Q: The target is a glutamine amidotransferase type-2 domain-containing protein from Carboxydothermus: MWIGHNGEMFNMDNVAKISSDIDEYHENFIASVYFITTAGEEIVFARRAFQNEYHAKRYIANVLEIVKSFLKASDLEIEIIKEAV

The starting antibody Fv, numbered sequentially along each chain, is: VH: EVQLVQSGAEVKKPGASVKVSCKASGYTFTDFMYHWVRQAPGQGLEWIGGIQADDGKTKYRQKFQGRVTMTADTSTSTVYMELSSLRSEDTAVYYCARIDVDEDEPYELFGFGVWGQGTLVTVSS VL: DVQVTQSPSSLSASVGDRVTITCRSSQSVTLDNGQKFLSWYLHKPGKAPQLLIYEASNRASGVPDRFSGSGSGTDFTLTISSLQPEDFATYYCMQSLEMPYTFGQGTKVEIK

Folding the sequences together gives this model.
Amino acid sequence: MWIGHNGEMFNMDNVAKISSDIDEYHENFIASVYFITTAGEEIVFARRAFQNEYHAKRYIANVLEIVKSFLKASDLEIEIIKEAV
Amino acid sequence: EVQLVQSGAEVKKPGASVKVSCKASGYTFTDFMYHWVRQAPGQGLEWIGGIQADDGKTKYRQKFQGRVTMTADTSTSTVYMELSSLRSEDTAVYYCARIDVDEDEPYELFGFGVWGQGTLVTVSS
Amino acid sequence: DVQVTQSPSSLSASVGDRVTITCRSSQSVTLDNGQKFLSWYLHKPGKAPQLLIYEASNRASGVPDRFSGSGSGTDFTLTISSLQPEDFATYYCMQSLEMPYTFGQGTKVEIK
Repeated sequence: MWIGHNGEMFNMDNVAKISSDIDEYHENFIASVYFITTAGEEIVFARRAFQNEYHAKRYIANVLEIVKSFLKASDLEIEIIKEAV
Repeated sequence: EVQLVQSGAEVKKPGASVKVSCKASGYTFTDFMYHWVRQAPGQGLEWIGGIQADDGKTKYRQKFQGRVTMTADTSTSTVYMELSSLRSEDTAVYYCARIDVDEDEPYELFGFGVWGQGTLVTVSS
Repeated sequence: DVQVTQSPSSLSASVGDRVTITCRSSQSVTLDNGQKFLSWYLHKPGKAPQLLIYEASNRASGVPDRFSGSGSGTDFTLTISSLQPEDFATYYCMQSLEMPYTFGQGTKVEIK
């Protein structure tokens, strides 16, 4: 299954995990959502900088909802591999 | 209506301190970092520092470190900047500002889109 | 710290002229996600600065189409396609990739 974001297309067939983080960079917060392939490669799906951590957290939540919506499409039986735990 | 409203003009002597207030309204106060920018007569804009409203964490430009204190009061939706040991070169208009945001999405738009009206601080012997 | 330098320091122009102001940073202010941490402001005496352009190329709400921004990395440009009487002011760029945030020294646009 392919999903699109920001003008790029991502092949979900080999995604083992969807992960997110917030890193600090010179007092800005860098929010990222990325896929980890079954081969262990990290692929950035979405990334954006924020001054406020609360906005960064909301961004991650919104991006994850977008990914979930694509995966819940009615004509798809493909299950995304959830975060390990 | 999204607004930042600052306290009135101040006249101070060298060596005194000044505390300028900036009251926010029309949005969730604690979602933002508040920045202070000044302009001395005949000079350009100068960033002084900023404060995160939710936890009070601050960052100051090095030249002001030790003389500036920024605080936030969530109960009144107000940030303050106190500048001590005033000198004549501290005479300036002081502005508070915050980042702009997209109303439809939780995106910060990296640019100061909301400004206070400015507070003139005059330091004269 | 990131230094930001504007050019020119001042210019004289007539209503209807095309005006170009440049801003150069001492290091890249573009992240690998494409965000460009360069904004432009208009400032008139007695008024607060007004945001014109955010993230290098995006007009702020209510800013007329004659204002446009471009650039990436270290080199950025503000263009006023047809100068209007209300555009005589001082213009500043600012980098916001890292604190301390830094403004250019300003460009004063004066009537010829």

A: All structures and effects on binding here are predictions from evaluating computer-built interfaces, not measurements.

Q: The first design is heavy F32T/E108Y. Heavy F32 rests on target H55, while heavy E108 lies against target F50, Q51 and H55 and hydrogen-bonds to R48, Q51, N52 and H55. What happens?

A: It ranks worse than the start, and no reliable bound arrangement emerges. Tyrosine may be unable to reproduce the glutamate's hydrogen bonds, but either replacement could be responsible.

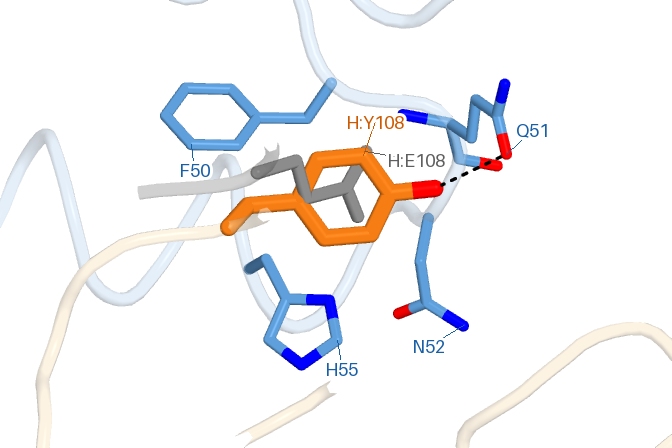
Heavy E108Y beside target F50, Q51, N52 and H55, with the old side chain gray, the new one orange and the target's residues blue. These views use one predicted model apiece and draw its polar contacts as dashes; the text follows the consensus of the predictions, so the two can differ.

Q: Heavy F110 sits against target N28, A49, F50 and Q51. How does heavy F110R fare?

A: The modelled interaction gets weaker. The arginine's placement is uncertain, but a flexible, charged chain is probably a poor substitute for a flat ring on this uncharged patch.

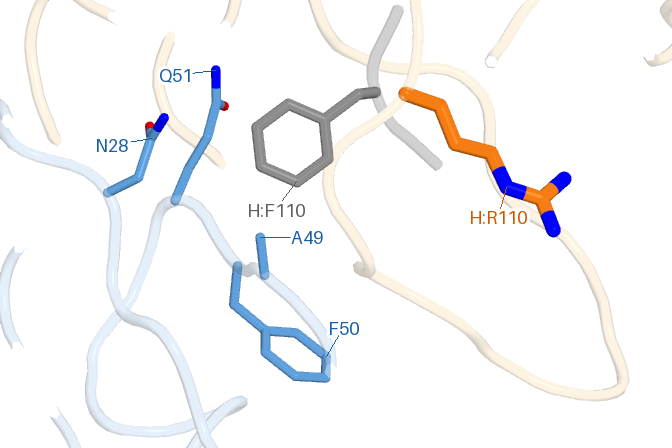
Heavy F110R with target N28, A49, F50 and Q51.

Q: What about heavy H35T, in CDR-H1, where the histidine hydrogen-bonds to target Q51?

A: That design ranks far worse, with no dependable model of the complex. Threonine is likely too short to reach the glutamine.

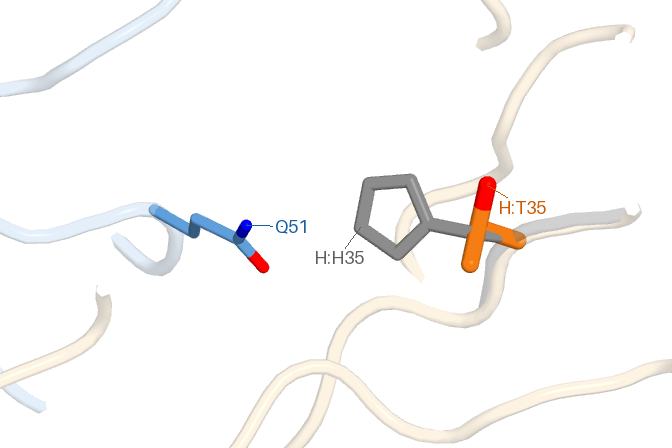
Heavy H35T laid onto the earlier design's pose, with target Q51.

Q: Heavy V101N/E108L changes a valine that grazes target H55 and the glutamate bonded around target Q51. What is the result?

A: It ranks worse, so the start remains the best design so far. The new contacts are unresolved. Leucine's side chain cannot hydrogen-bond, a plausible cost, though the asparagine may also contribute.

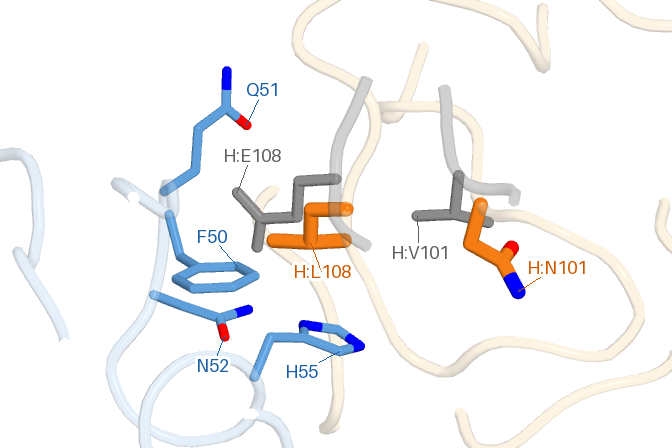
Heavy V101N/E108L with target F50, Q51, N52 and H55.

Q: And heavy F32L alone, replacing the ring that rests on target H55?

A: The ranking is about the same, and the replacement is not kept. Leucine only brushes target N52 and H55, and the backbone bond from light S96 to target N28 disappears. Close aromatic packing here seems dispensable.

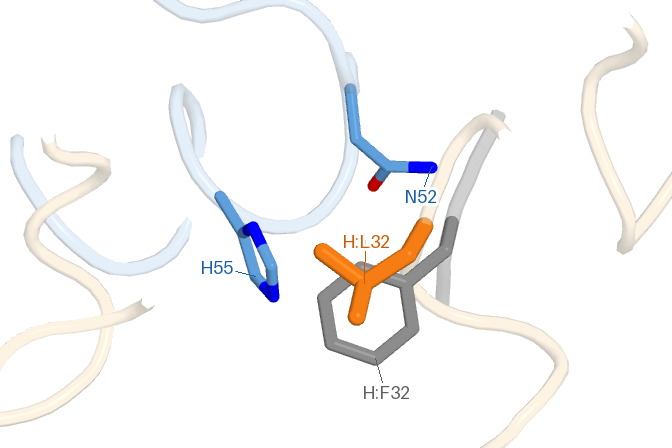
Heavy F32L with target N52 and H55.

Q: In CDR-L1, light L31 leans on target Y25. What does light L31E do?

A: The modelled interaction is essentially unchanged, and leucine stays. Glutamate still lies against target Y25, perhaps using its methylene groups. Elsewhere, heavy K59, light D32 and light S96 lose contacts with target E27, R47 and N28, respectively, at no evident net cost.

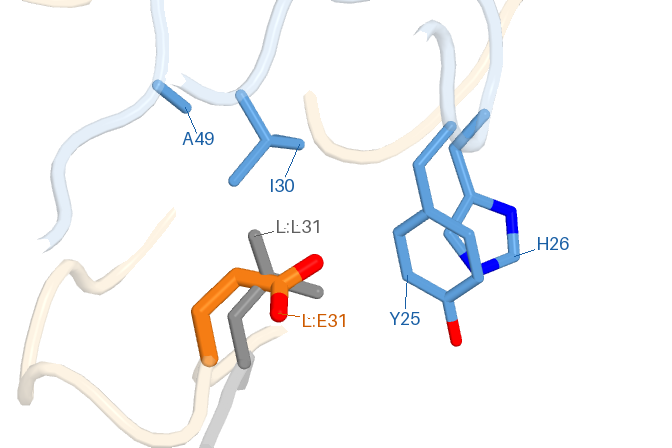
Light L31E with target Y25, H26, I30 and A49.

Q: Heavy V101Y/F110W alters CDR-H3 at the valine skimming target H55 and the ring against target N28, A49, F50 and Q51. How does it rank?

A: Far better, making it the best design so far. Heavy Y101 lies against target H55 and R58 and hydrogen-bonds to R58. Heavy W110 keeps the old packing and adds a bond to the target A49 backbone.

Along the target helix, heavy E103 gains a salt bridge to R58, and the backbones of heavy D31 and E105 bond to target H55 and N62, although some light-chain contacts fade. Larger aromatics with polar groups probably fill space while adding bonds, but neither replacement can take the credit alone.

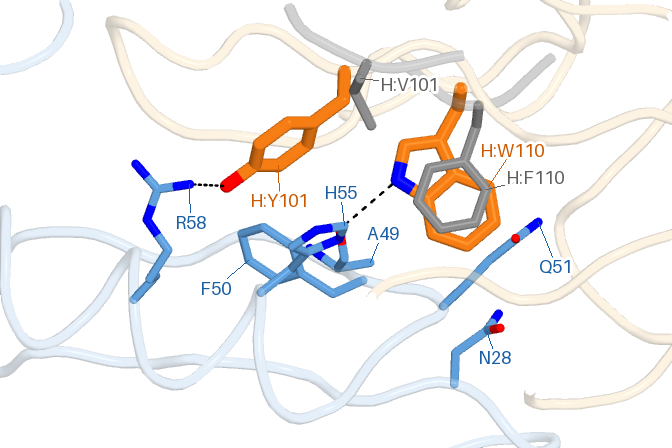
Heavy V101Y/F110W with target N28, A49, F50, Q51, H55 and R58.

Q: Building on that, what comes of light N33F/S96A? Light N33 touches target R47 and bonds to its backbone, while light S96 now hardly reaches target N28.

A: The ranking holds about level, and the pair is not retained. Phenylalanine meets target I30, R47 and R48, and alanine remains marginal. The added packing may offset the loss of the backbone bond and of the salt bridge from light D32 to target R47.

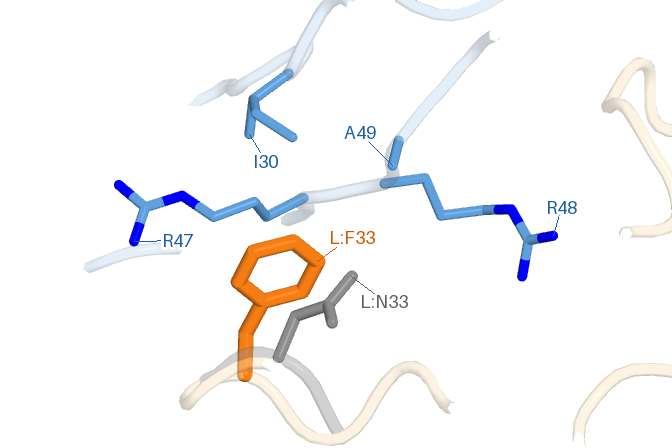
Light N33F with target I30, R47, R48 and A49.

Q: Heavy E108 still hydrogen-bonds to target H55 and the backbone of Q51 and N52. What does heavy E108L do by itself?

A: The modelled interaction gets far weaker, and the antibody cannot be placed with confidence. Leucine offers similar bulk without the carboxylate, which suggests that this site needs hydrogen-bond acceptors.

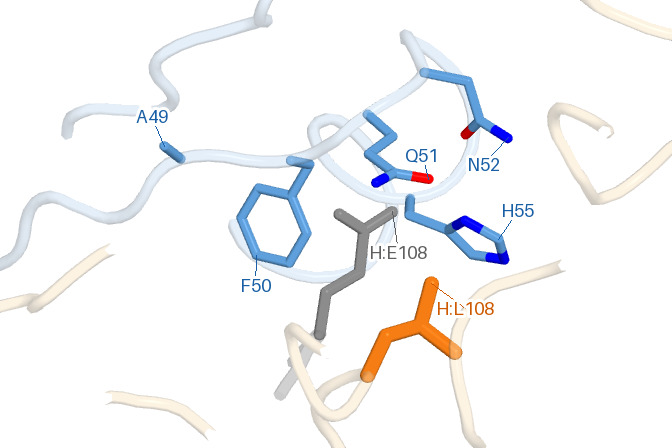
Heavy E108L with target A49, F50, Q51, N52 and H55.

Q: Heavy F112 makes only glancing contact with target Q51. How does heavy F112S turn out?

A: It ranks far worse and yields no trustworthy pose. Direct contacts do not explain this. The ring may support the base of CDR-H3 or the pairing of the heavy and light chains.

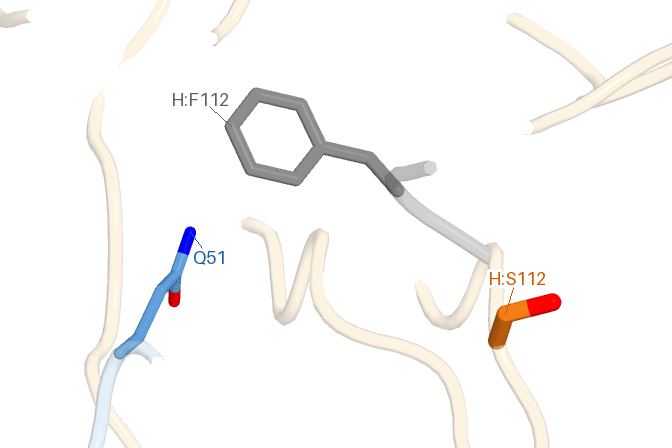
Heavy F112S laid onto the earlier design's pose, with target Q51.

Q: Light E55, in CDR-L2, forms a salt bridge with target R48. What follows from light E55H?

A: The design ranks worse. Histidine scarcely reaches the arginine and, being mostly neutral, presumably cannot replace the charge attraction.

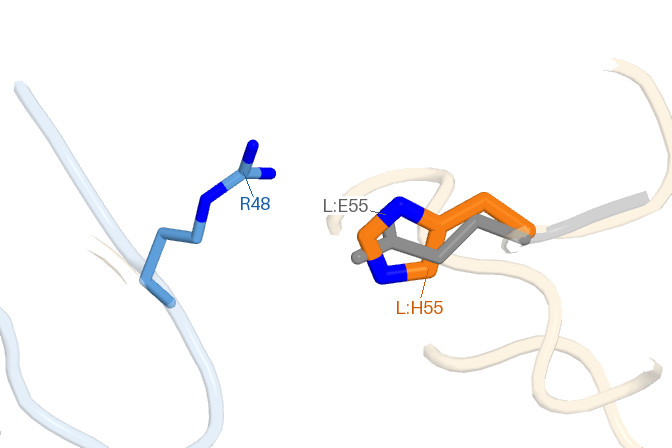
Light E55H with target R48.

Q: And heavy I99S, where the isoleucine presses against target Q51?

A: The modelled interaction becomes far weaker, leaving the bound geometry uncertain. Small, polar serine probably removes nonpolar support from beside the glutamine.

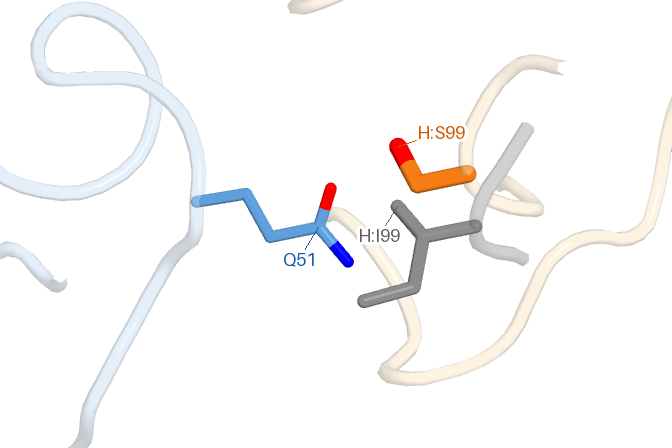
Heavy I99S with target Q51.

Q: Heavy K59N/E108M replaces a lysine now salt-bridged to target E27 and the glutamate bonded to target Q51, N52 and H55. Where does it rank?

A: Far worse. Asparagine makes little contact with target E27. Methionine still fits against target F50, Q51 and H55 but forms no hydrogen bonds, and heavy D31, E105 and P106 lose contacts with the target helix. Packing alone appears insufficient at heavy 108, though the lost salt bridge may share the blame.

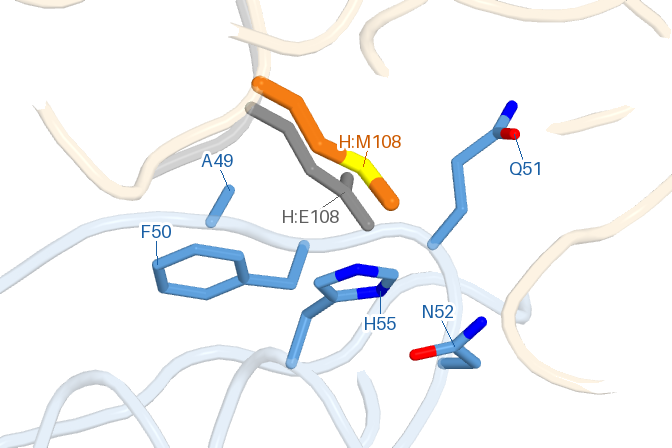
Heavy E108M with target A49, F50, Q51, N52 and H55.

Q: Heavy W110 covers target N28, A49, F50 and Q51 and bonds to the A49 backbone. What happens with heavy W110S?

A: The modelled interaction gets weaker. Serine holds no lasting contact with the target, and contacts elsewhere are reshuffled. It likely leaves empty the space that the ring filled.

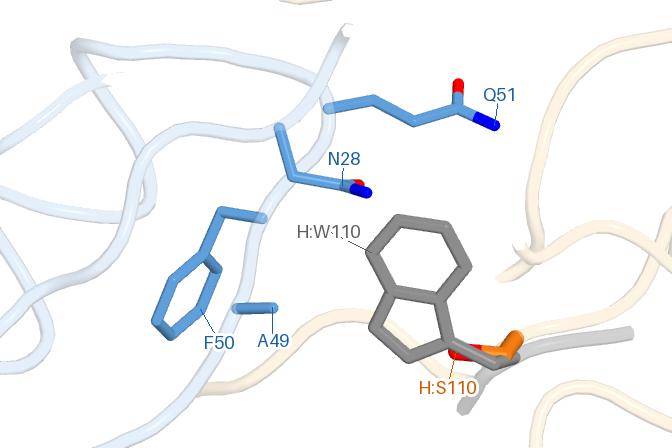
Heavy W110S with target N28, A49, F50 and Q51.

Q: What about heavy W110Y, on that same patch?

A: It ranks better and becomes the best design so far. Tyrosine preserves the packing and trades the bond to target A49 for bonds to N28 and the backbone of F50 and Q51. Light M99 also regains contact with target E27. The ring seems to fill the site while placing its hydroxyl, both a donor and an acceptor, among polar partners.

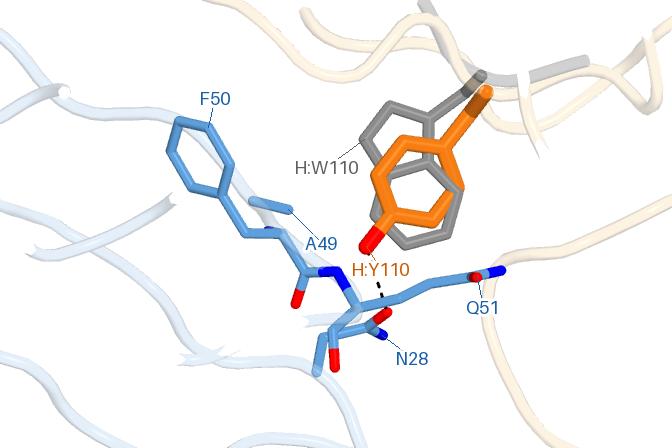
Heavy W110Y with target N28, A49, F50 and Q51.

Q: With that tyrosine in place, how does heavy I99V/light D32N do? The isoleucine contacts target Q51, and the aspartate pairs with target R47.

A: There is little change in rank, and neither replacement is carried forward. Valine still meets target Q51, while asparagine gives up the salt bridge. A smaller branched nonpolar residue apparently suffices where serine did not, and this charge pair looks optional.

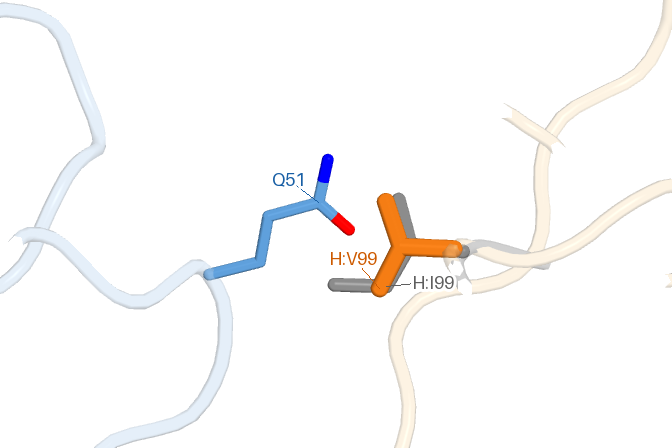
Heavy I99V with target Q51.

Q: Heavy H35N/light F37W changes the histidine bonded to target Q51 and a ring resting on target A49. What is predicted?

A: A far weaker modelled interaction, with no settled arrangement of the complex. Asparagine may miss the histidine's bond, as threonine probably did, or tryptophan may crowd its neighbours. Their effects cannot be separated.

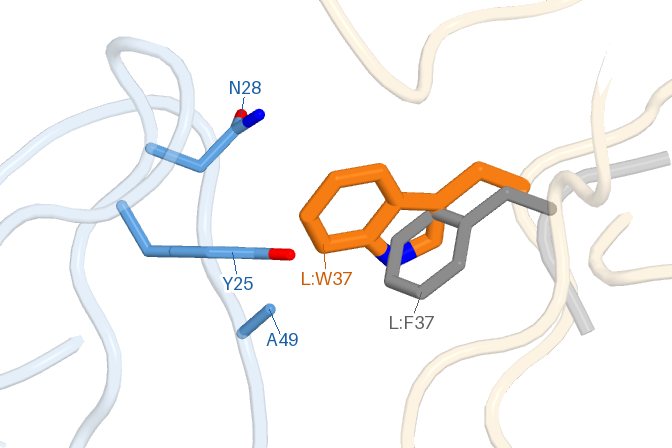
Light F37W with target Y25, N28 and A49.

Q: Heavy Y107, in CDR-H3, lies against target R48 and Y59. What does heavy Y107I do?

A: This design ranks better, and the replacement is kept. Isoleucine touches the same target residues, so the contacts do not explain the gain. A compact, branched side chain may simply fit more comfortably.

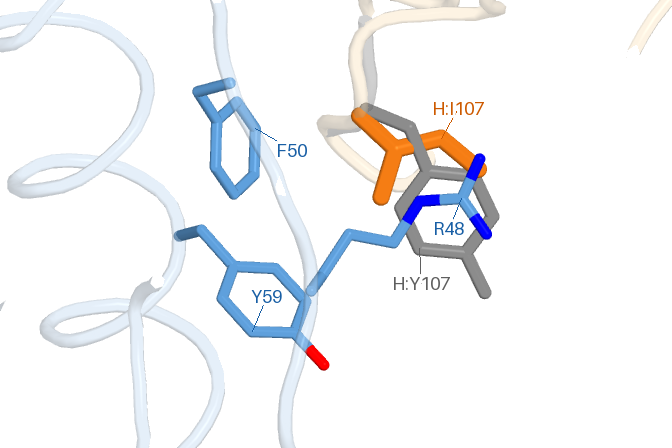
Heavy Y107I with target R48, F50 and Y59.

Q: Which design is best overall?

A: The one carrying heavy V101Y/Y107I/F110Y, which ranks far better than the start and has a confidently predicted interface: VH: EVQLVQSGAEVKKPGASVKVSCKASGYTFTDFMYHWVRQAPGQGLEWIGGIQADDGKTKYRQKFQGRVTMTADTSTSTVYMELSSLRSEDTAVYYCARIDYDEDEPIELYGFGVWGQGTLVTVSS VL: DVQVTQSPSSLSASVGDRVTITCRSSQSVTLDNGQKFLSWYLHKPGKAPQLLIYEASNRASGVPDRFSGSGSGTDFTLTISSLQPEDFATYYCMQSLEMPYTFGQGTKVEIK

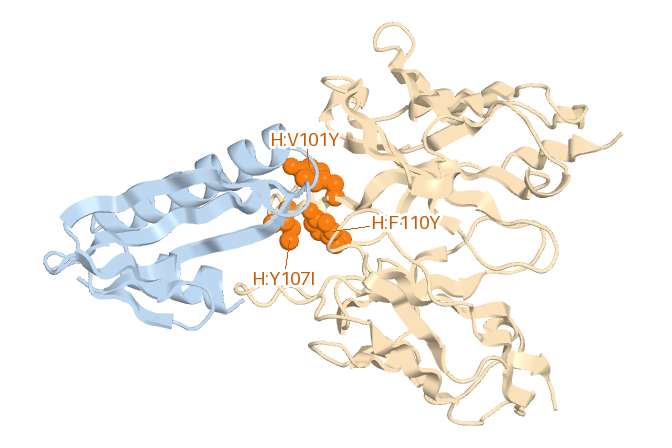
The whole final complex, with the target pale blue, the binder pale orange and the side chains that differ from the start as orange spheres.

Q: What does this target want from a binder?

A: The predictions favor surrounding target Q51 with both packing and hydrogen bonds. That means glutamate at heavy 108 for the target backbone and H55, histidine at heavy 35, and a branched nonpolar residue at heavy 99. Heavy 110 does best with an aromatic ring, especially tyrosine. Phenylalanine at heavy 112 is favored too, possibly as internal support.

Around that core, they favor isoleucine over tyrosine at heavy 107, and glutamate at light 55 opposite target R48. Tyrosine at heavy 101 reaches target H55 and R58, although its benefit is seen only alongside another replacement. Heavy 32 and light 31 to 33 appear more tolerant.

The changes to avoid, by these predictions, are removing the carboxylate at heavy 108 or light 55, shortening heavy 35, shrinking heavy 99, 110 or 112 to serine, and putting arginine at heavy 110.